# Design review: a nanobody against a bacterial winged helix-turn-helix transcriptional regulator

The target is a winged helix-turn-helix transcriptional regulator from Bacteria, and the binder is a nanobody; both are numbered sequentially along the chains shown.

Target sequence: MATAQRIEKAFDALGDPTRRAVFRRVRRGNRSVREIADGMKVSRPAVSQHLKVLKSAGLVLVQVDGARRLYGIDPNGIETLKEWLDGFWDTTLEAFKRAAEQEQARSEN

Starting nanobody, the first incumbent: DVQLVESGGGLVQAGGSLGLSCAASGTFSFFDAIGWYRQAPGKQREMVATSTGTGRLYYADSAKGRFTISRDNAKNTVYLQMNSLKPEDTAVYYCNYMKLDLRKGLQAYWGQGTQVTVSS

Predicted starting complex, target first:
Amino acid sequence: MATAQRIEKAFDALGDPTRRAVFRRVRRGNRSVREIADGMKVSRPAVSQHLKVLKSAGLVLVQVDGARRLYGIDPNGIETLKEWLDGFWDTTLEAFKRAAEQEQARSEN
Amino acid sequence: DVQLVESGGGLVQAGGSLGLSCAASGTFSFFDAIGWYRQAPGKQREMVATSTGTGRLYYADSAKGRFTISRDNAKNTVYLQMNSLKPEDTAVYYCNYMKLDLRKGLQAYWGQGTQVTVSS
């Protein structure tokens, strides 16, 4: 799977505010659907569906611990996404700086 | 779509400190950047500091060592602590939120601005 396709799936998966809230709860540690849903205004089946989308996007992993399924961060998927975004922001913010500097130089001439 | 409300501006003496805050109506995400820009009279708007959703911080050279950007994700609020202020820091300070959307591209949202005036 090309890196661009992986990035697109991650964007799609994290485009939903509720799914982002689910993802933030997974970041706190390895947790079951019940533990993730505790205190959320959405049902356990809805949380389970959000976790399925996050897993398909390479953002979470599931580990079976006896009879329990525990969801945690997929470190490889997260690192790939982070590296891509850091590169994007490096370029974008430098472009904003260069545009401002070019406008300043023109005004002084 | 995203509304930004700055606060904390005002008049301060040179060498003093001032803290700015910006409350956002939306939830911060891994794909976003939020930060501070400023514009002095007769000058172009320039970046002061930006905090990305991946956790990286960017500062203009003029801000390094004096200004600190920070976030409170629970409150959807970004802060700019400004120390050792100089008269050349006088400007309108704008909160900026940049949302990266694969279909729409980079979308920028701006607050109304808050005046910071540093007297000598």

Structures and effects alike were computed, and no experiment has confirmed any of them.

1. Round 1 made one substitution, R56->H in CDR2. In the incumbent, R56 lay against the target's D86 and formed a salt bridge with D90. On the binder, R56->H left predicted binding about flat against the incumbent, which stayed as it was. H56 still touched D86, but the salt bridge to D90 was gone. Histidine usually carries little positive charge at neutral pH, so that bridge was probably worth little here.

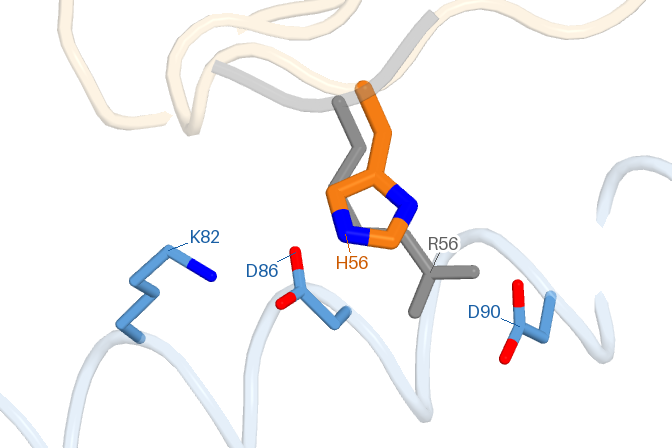
The binder's R56->H, with the old side chain in gray, the new one in orange, and the target's K82, D86 and D90 in blue. The close-ups each come from a single predicted structure, whose polar contacts are dashed; the description keeps to bonds found in a majority of the models.

2. Round 2 paired F31->M in CDR1 with T54->E in CDR2. F31 sat among the target's F11, L14, L81 and L85. T54 rested on K82 and L85 and hydrogen-bonded to D86. Next to the incumbent, the double variant was predicted to bind the target worse, and it was dropped. M31 kept F11 and L14 but lost L81 and L85, while E54 placed a negative charge close to D86. Repulsion there may have contributed, though the pair was not separated. A new salt bridge from the binder's R103 to D12 did not make up the loss.

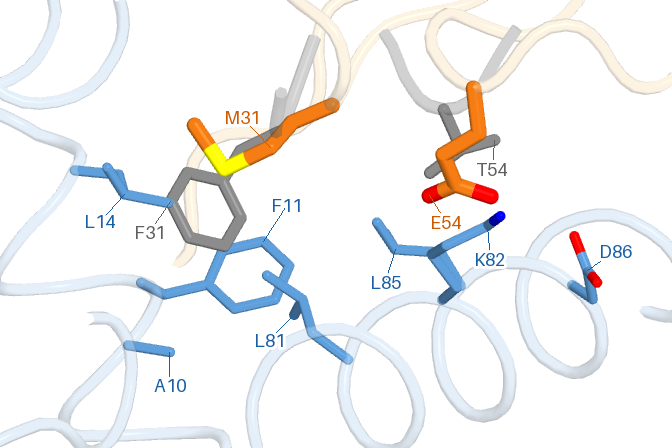
The binder's F31->M and T54->E, with the target's F11, L14, L81, L85 and D86 among the residues drawn.

3. Round 3 returned to the same two positions with F31->Y and T54->R. The old residues were unchanged: F31 in its greasy pocket of F11, L14, L81 and L85, and T54 beside K82, L85 and D86. With both substitutions in place, predicted binding fell far below the incumbent, which was kept. The model did not settle on a trustworthy placement for this variant, so its contacts cannot explain the drop. One possibility is that R54 was repelled by the target's K82.

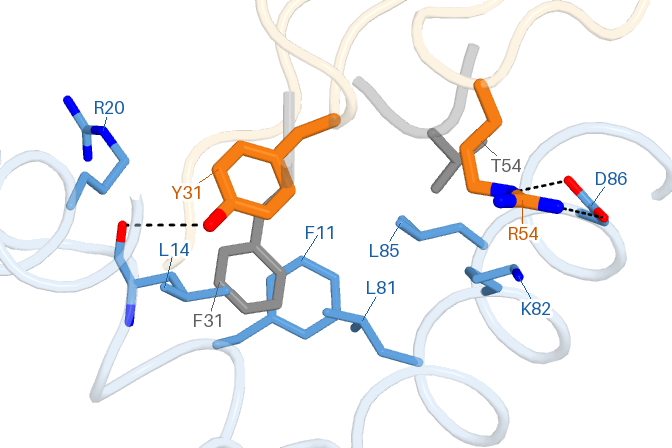
The binder's F31->Y and T54->R, with the target's F11, L81, K82, L85 and D86 among the residues drawn.

4. Round 4 combined S29->L in CDR1 with L100->F and L102->F in CDR3. S29 had no steady contact with the target. L100 lay on F11, W84 and F88, and L102 touched F11 alone. For binding to the target, the trio was predicted to be beneficial, and all three substitutions were carried forward. L29 now reached R20. F100 kept the contacts of L100, while F102 spread over I7, E8, F11 and W84. The larger aromatic surface at 102 is a likely contributor, but no variant isolated it.

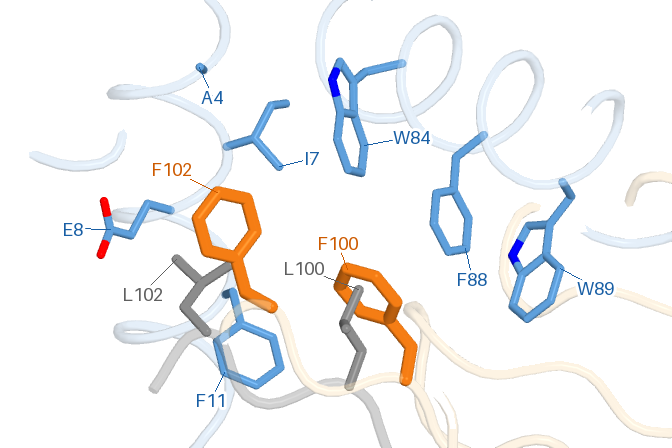
The binder's L100->F and L102->F, with the target's I7, E8, F11, W84 and F88 among the residues drawn.

5. Round 5 tried F100->L, which restored the starting residue, together with R103->G. F100 covered F11, W84 and F88, and R103 formed salt bridges with E8 and D12. On the binder, this pair took predicted binding down against the incumbent, and neither substitution was kept. L100 touched the same three residues as before, whereas G103 touched nothing steadily. Losing the arginine's charge opposite two acids is the plainer explanation, although the smaller side chain at 100 may also have counted.

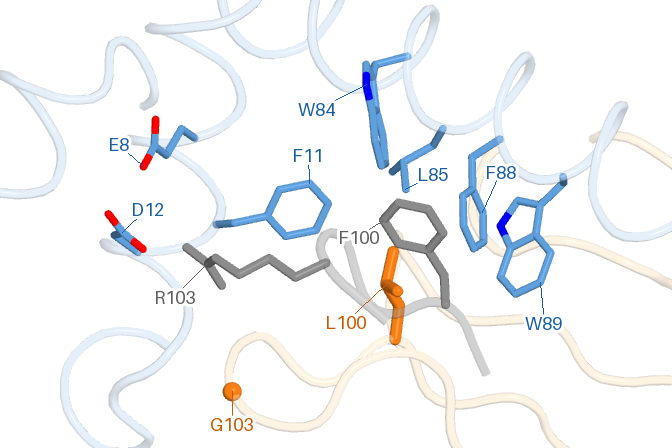
The binder's F100->L and R103->G, with the target's E8, F11, D12, W84 and F88 among the residues drawn.

6. Round 6 paired L29->I in CDR1 with M98->F in CDR3. L29 rested on R20, and M98 lay across W89, L93 and F96. Next to the incumbent, the variant was predicted to bind the target worse, and it was set aside. I29 still met R20, but F98 held only W89. The lost contacts with L93 and F96 suggest that the stiffer phenylalanine fitted this spot less well than the flexible methionine.

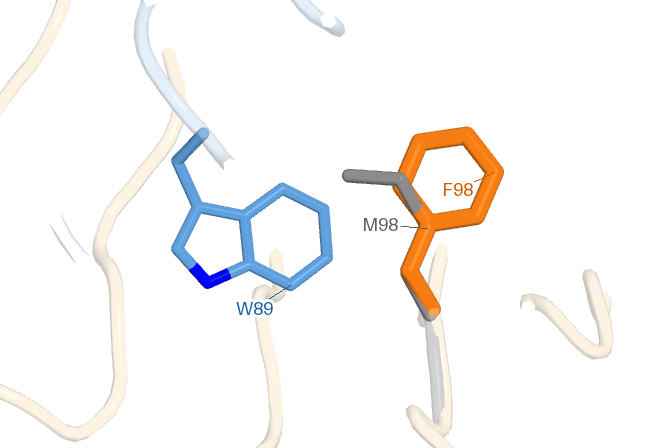
The binder's M98->F beside the target's W89, with the old binder laid onto the new pose.

7. Round 7 made a single substitution, F30->I in CDR1. F30 lay against L81 and L85. With I30 in place, predicted binding rose, and the substitution was carried forward. I30 touched the same two leucines, so its own contacts do not explain the gain. Elsewhere, the binder's Y37 and R45 both picked up contact with A100, including a hydrogen bond from R45 to the A100 backbone. A small shift in how the nanobody sat may be the cause.

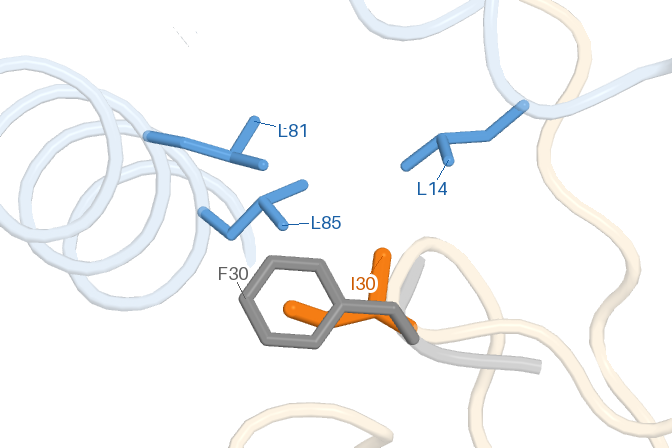
The binder's F30->I, with the target's L14, L81 and L85.

8. Round 8 changed three positions: F31->L, T54->M and R103->M. F31 touched A10, F11, L14, L81 and L85; T54 rested on K82 and L85 and hydrogen-bonded to D86; R103 bridged E8 and D12. For binding to the target, the trio was predicted to be strongly detrimental, and the incumbent stood. L31 lost A10 and L85, M54 lost the hydrogen bond to D86, and M103 lost both salt bridges. Methionine can supply neither the polar group nor the charge, which fits the size of the fall, but the shares cannot be divided.

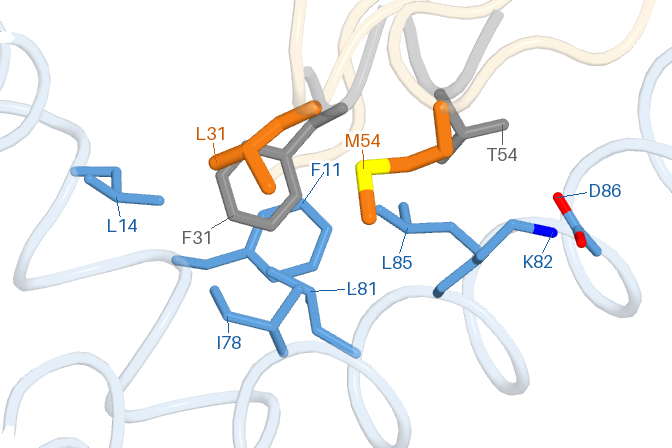
The binder's F31->L and T54->M, with the target's F11, L14, L81, K82, L85 and D86 among the residues drawn.

9. Round 9 put T52->W and Y58->M into CDR2. T52 lay on W89, while Y58 touched L93 and hydrogen-bonded to D90. On the binder, the pair sent predicted binding far down against the incumbent, which was retained. The variant's placement was too uncertain for its contacts to be read. Tryptophan's bulk at 52 and the loss of tyrosine's hydroxyl at 58 are both plausible causes.

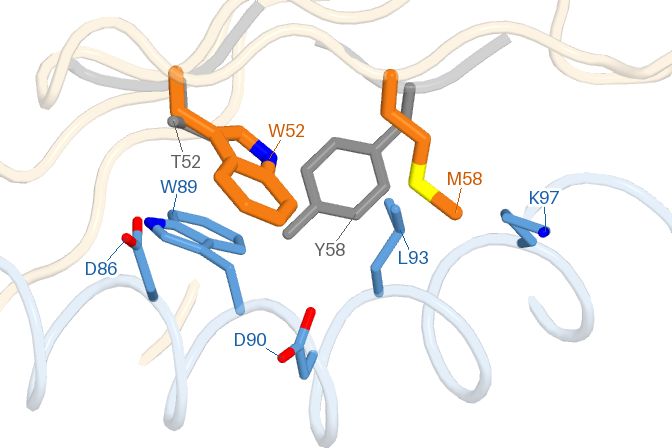
The binder's T52->W and Y58->M, with the target's D86, W89, D90, L93 and K97.

10. Round 10 tested D101->L alone, in CDR3. D101 lay against F11. Next to the incumbent, the L101 variant was predicted to bind the target far worse, and it was rejected. L101 had only marginal contact with F11, and F31 lost L81, while Y37 and R45 let go of A100. These losses seem modest for so large a drop, so the contacts explain it only in part.

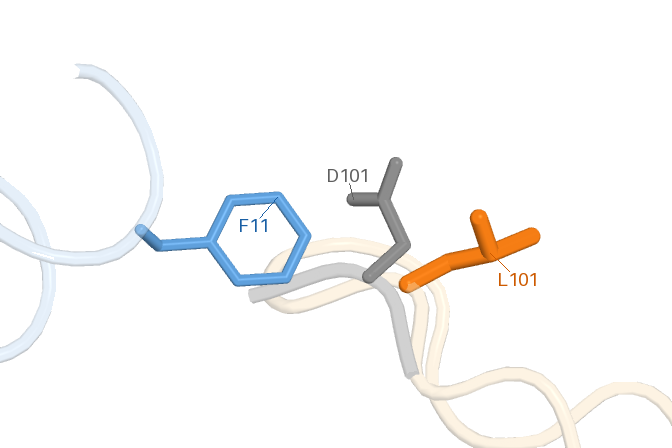
The binder's D101->L, with the target's F11.

11. Round 11 combined F31->Y, T54->Y and R56->H. F31 filled the pocket of A10, F11, L14, L81 and L85; T54 met K82, L85 and D86; R56 touched D86 and bridged D90. With all three in place, predicted binding fell far below the incumbent, and none was kept. Y54 actually gained hydrogen bonds to D86 and to the backbone of L85 and D86. Y31, however, kept only F11 and L85, and H56 gave up the bridge to D90. The polar hydroxyl of Y31 may suit that greasy pocket poorly.

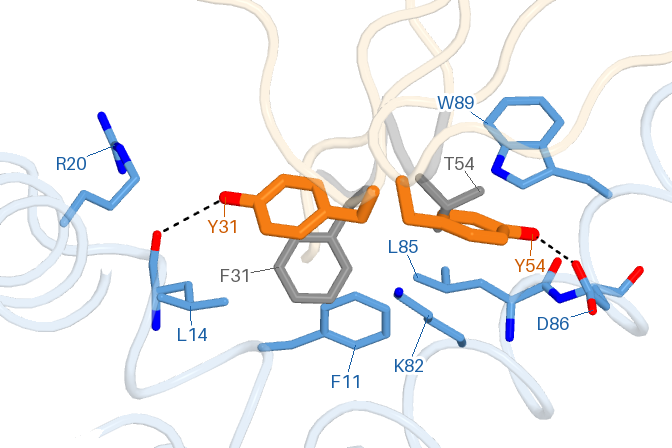
The binder's F31->Y and T54->Y, with the target's F11, L14, L85, D86 and W89 among the residues drawn.

12. Round 12 made one substitution, M98->Y. M98 lay on W89, L93 and F96. For binding to the target, Y98 was predicted to be about neutral, and the incumbent kept its methionine. Y98 held W89 and F96 but lost L93. The binder's Q44 gained E103, while Y37 lost F96 and A100. Aromatic contact with W89 and F96 probably offset what was lost.

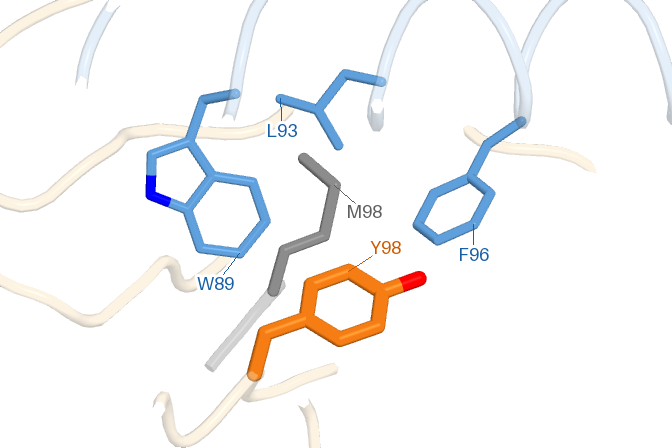
The binder's M98->Y, with the target's W89, L93 and F96.

13. Round 13 made three CDR3 substitutions: F100->Y, F102->Y and L106->N. F100 covered F11, W84 and F88; F102 touched I7, E8, F11 and W84; L106 lay on F88, W89 and T92. On the binder, the trio left predicted binding far down against the incumbent, which was unchanged. No reliable placement emerged, so individual contacts say nothing here. Adding polar groups at three mostly greasy contacts is a reasonable suspect.

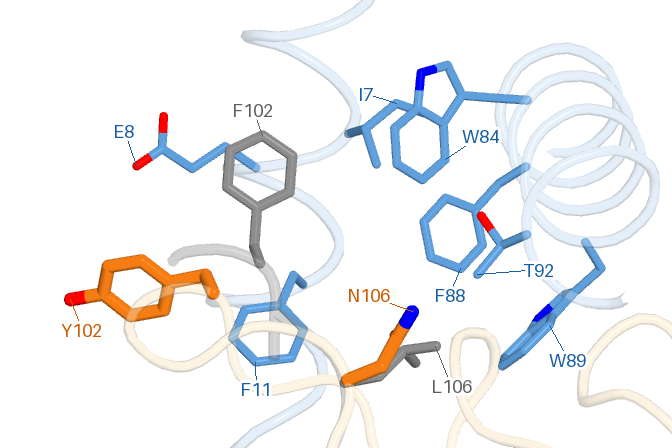
The binder's F102->Y and L106->N, laid onto the earlier design's pose, with the target's I7, F11, W84, F88 and W89 among the residues drawn.

14. Round 14 joined T50->V and T54->Y in CDR2 to F102->K in CDR3. T50 touched L93, T54 met K82, L85 and D86, and F102 spread over I7, E8, F11 and W84. Next to the incumbent, the variant was predicted to bind the target far worse, and it was discarded. V50 kept L93, and Y54 again gained hydrogen bonds around D86. K102 formed a salt bridge with D12 but lost I7, E8 and W84. One new charge pair probably did not repay the lost aromatic surface.

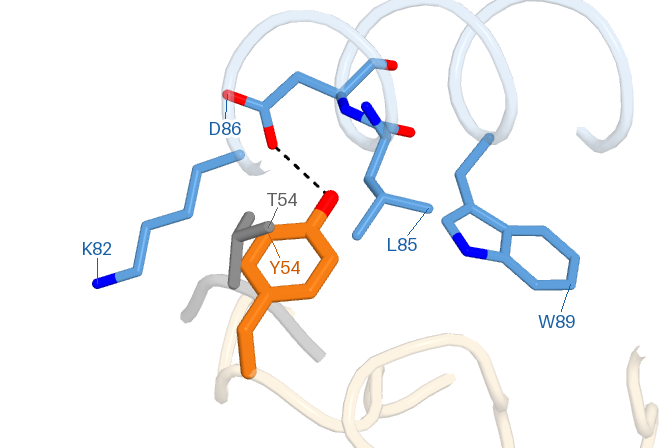
The binder's T54->Y, with the target's K82, L85, D86 and W89.

15. Round 15 paired T50->S with D101->G. T50 touched L93, and D101 lay against F11. With both in place, predicted binding fell, and the incumbent stayed. S50 still met L93, but G101 had almost no contact with F11. Loss of the aspartate side chain is the likelier cause, given the fall seen with D101->L alone.

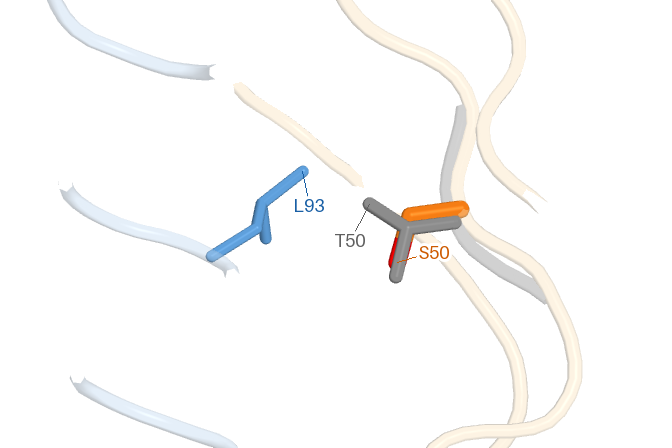
The binder's T50->S, with the target's L93.

16. Round 16 combined T52->I with M98->Y. T52 lay on W89, and M98 on W89, L93 and F96. For binding to the target, the pair was predicted to be beneficial, and both substitutions were adopted. I52 still touched W89, Y98 held W89 and F96, and Q44 gained E103 and Q104. Since M98->Y alone had been about neutral, the greasier I52 against W89 may have helped, but T52->I was never tested by itself.

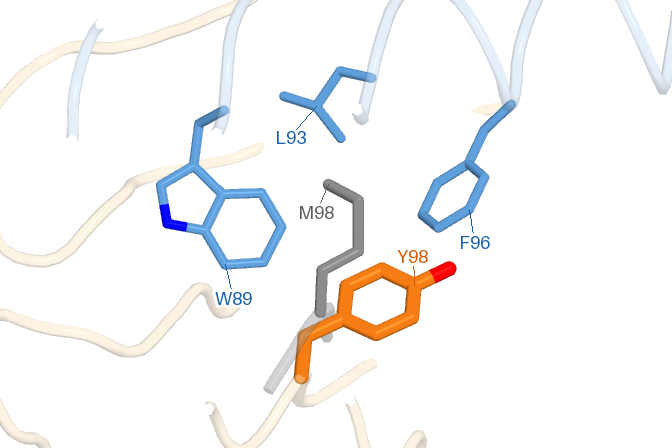
The binder's M98->Y in the presence of T52->I, with the target's W89, L93 and F96.

The last incumbent was the best design overall, predicted to bind far better than the start. It carried S29->L, F30->I, T52->I, M98->Y, L100->F and L102->F.

Final nanobody: DVQLVESGGGLVQAGGSLGLSCAASGTFLIFDAIGWYRQAPGKQREMVATSIGTGRLYYADSAKGRFTISRDNAKNTVYLQMNSLKPEDTAVYYCNYYKFDFRKGLQAYWGQGTQVTVSS

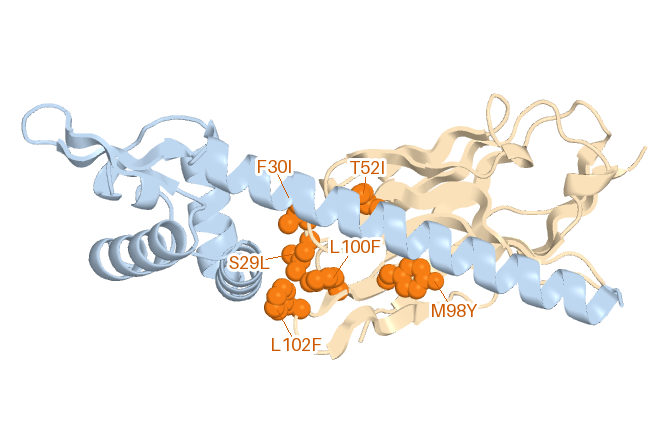
The whole final complex, with the target in pale blue, the binder in pale orange, and the side chains that differ from the start as orange spheres.

**What this target wants from a binder**

The predictions favored a nanobody that covers the target's greasy helical surface and places charge or hydrogen bonds at its acidic edges. In CDR3, F100 and F102 suited F11, W84 and their neighbors; tyrosine at both, or lysine at 102, appeared only in losing combinations. L106 belongs to the same greasy contact. Position 98 accepted methionine or tyrosine about equally, while phenylalanine lost in company with L29->I.

In CDR1, F31 is best left alone: methionine, leucine and tyrosine all lost there, though always alongside a change at 54. Isoleucine at 30 was favored over phenylalanine on single-substitution evidence. Leucine at 29 came in with a winning group, so its own value is unknown.

In CDR2, T54 is the safer choice beside K82 and D86, since glutamate, arginine, methionine and tyrosine all sat in losing variants, even when tyrosine added hydrogen bonds. Isoleucine at 52 looks promising against W89; tryptophan there lost together with Y58->M, so Y58 is worth keeping as well. R56 tolerated histidine when changed alone in the starting design.

Near the acids E8 and D12, R103 should keep its positive charge, as both variants that removed it lost, each with other changes. D101 should stay aspartate: leucine alone was strongly unfavorable. Above all, the predictions advise against trading greasy contacts for a single new polar one, and against putting negative charge next to D86.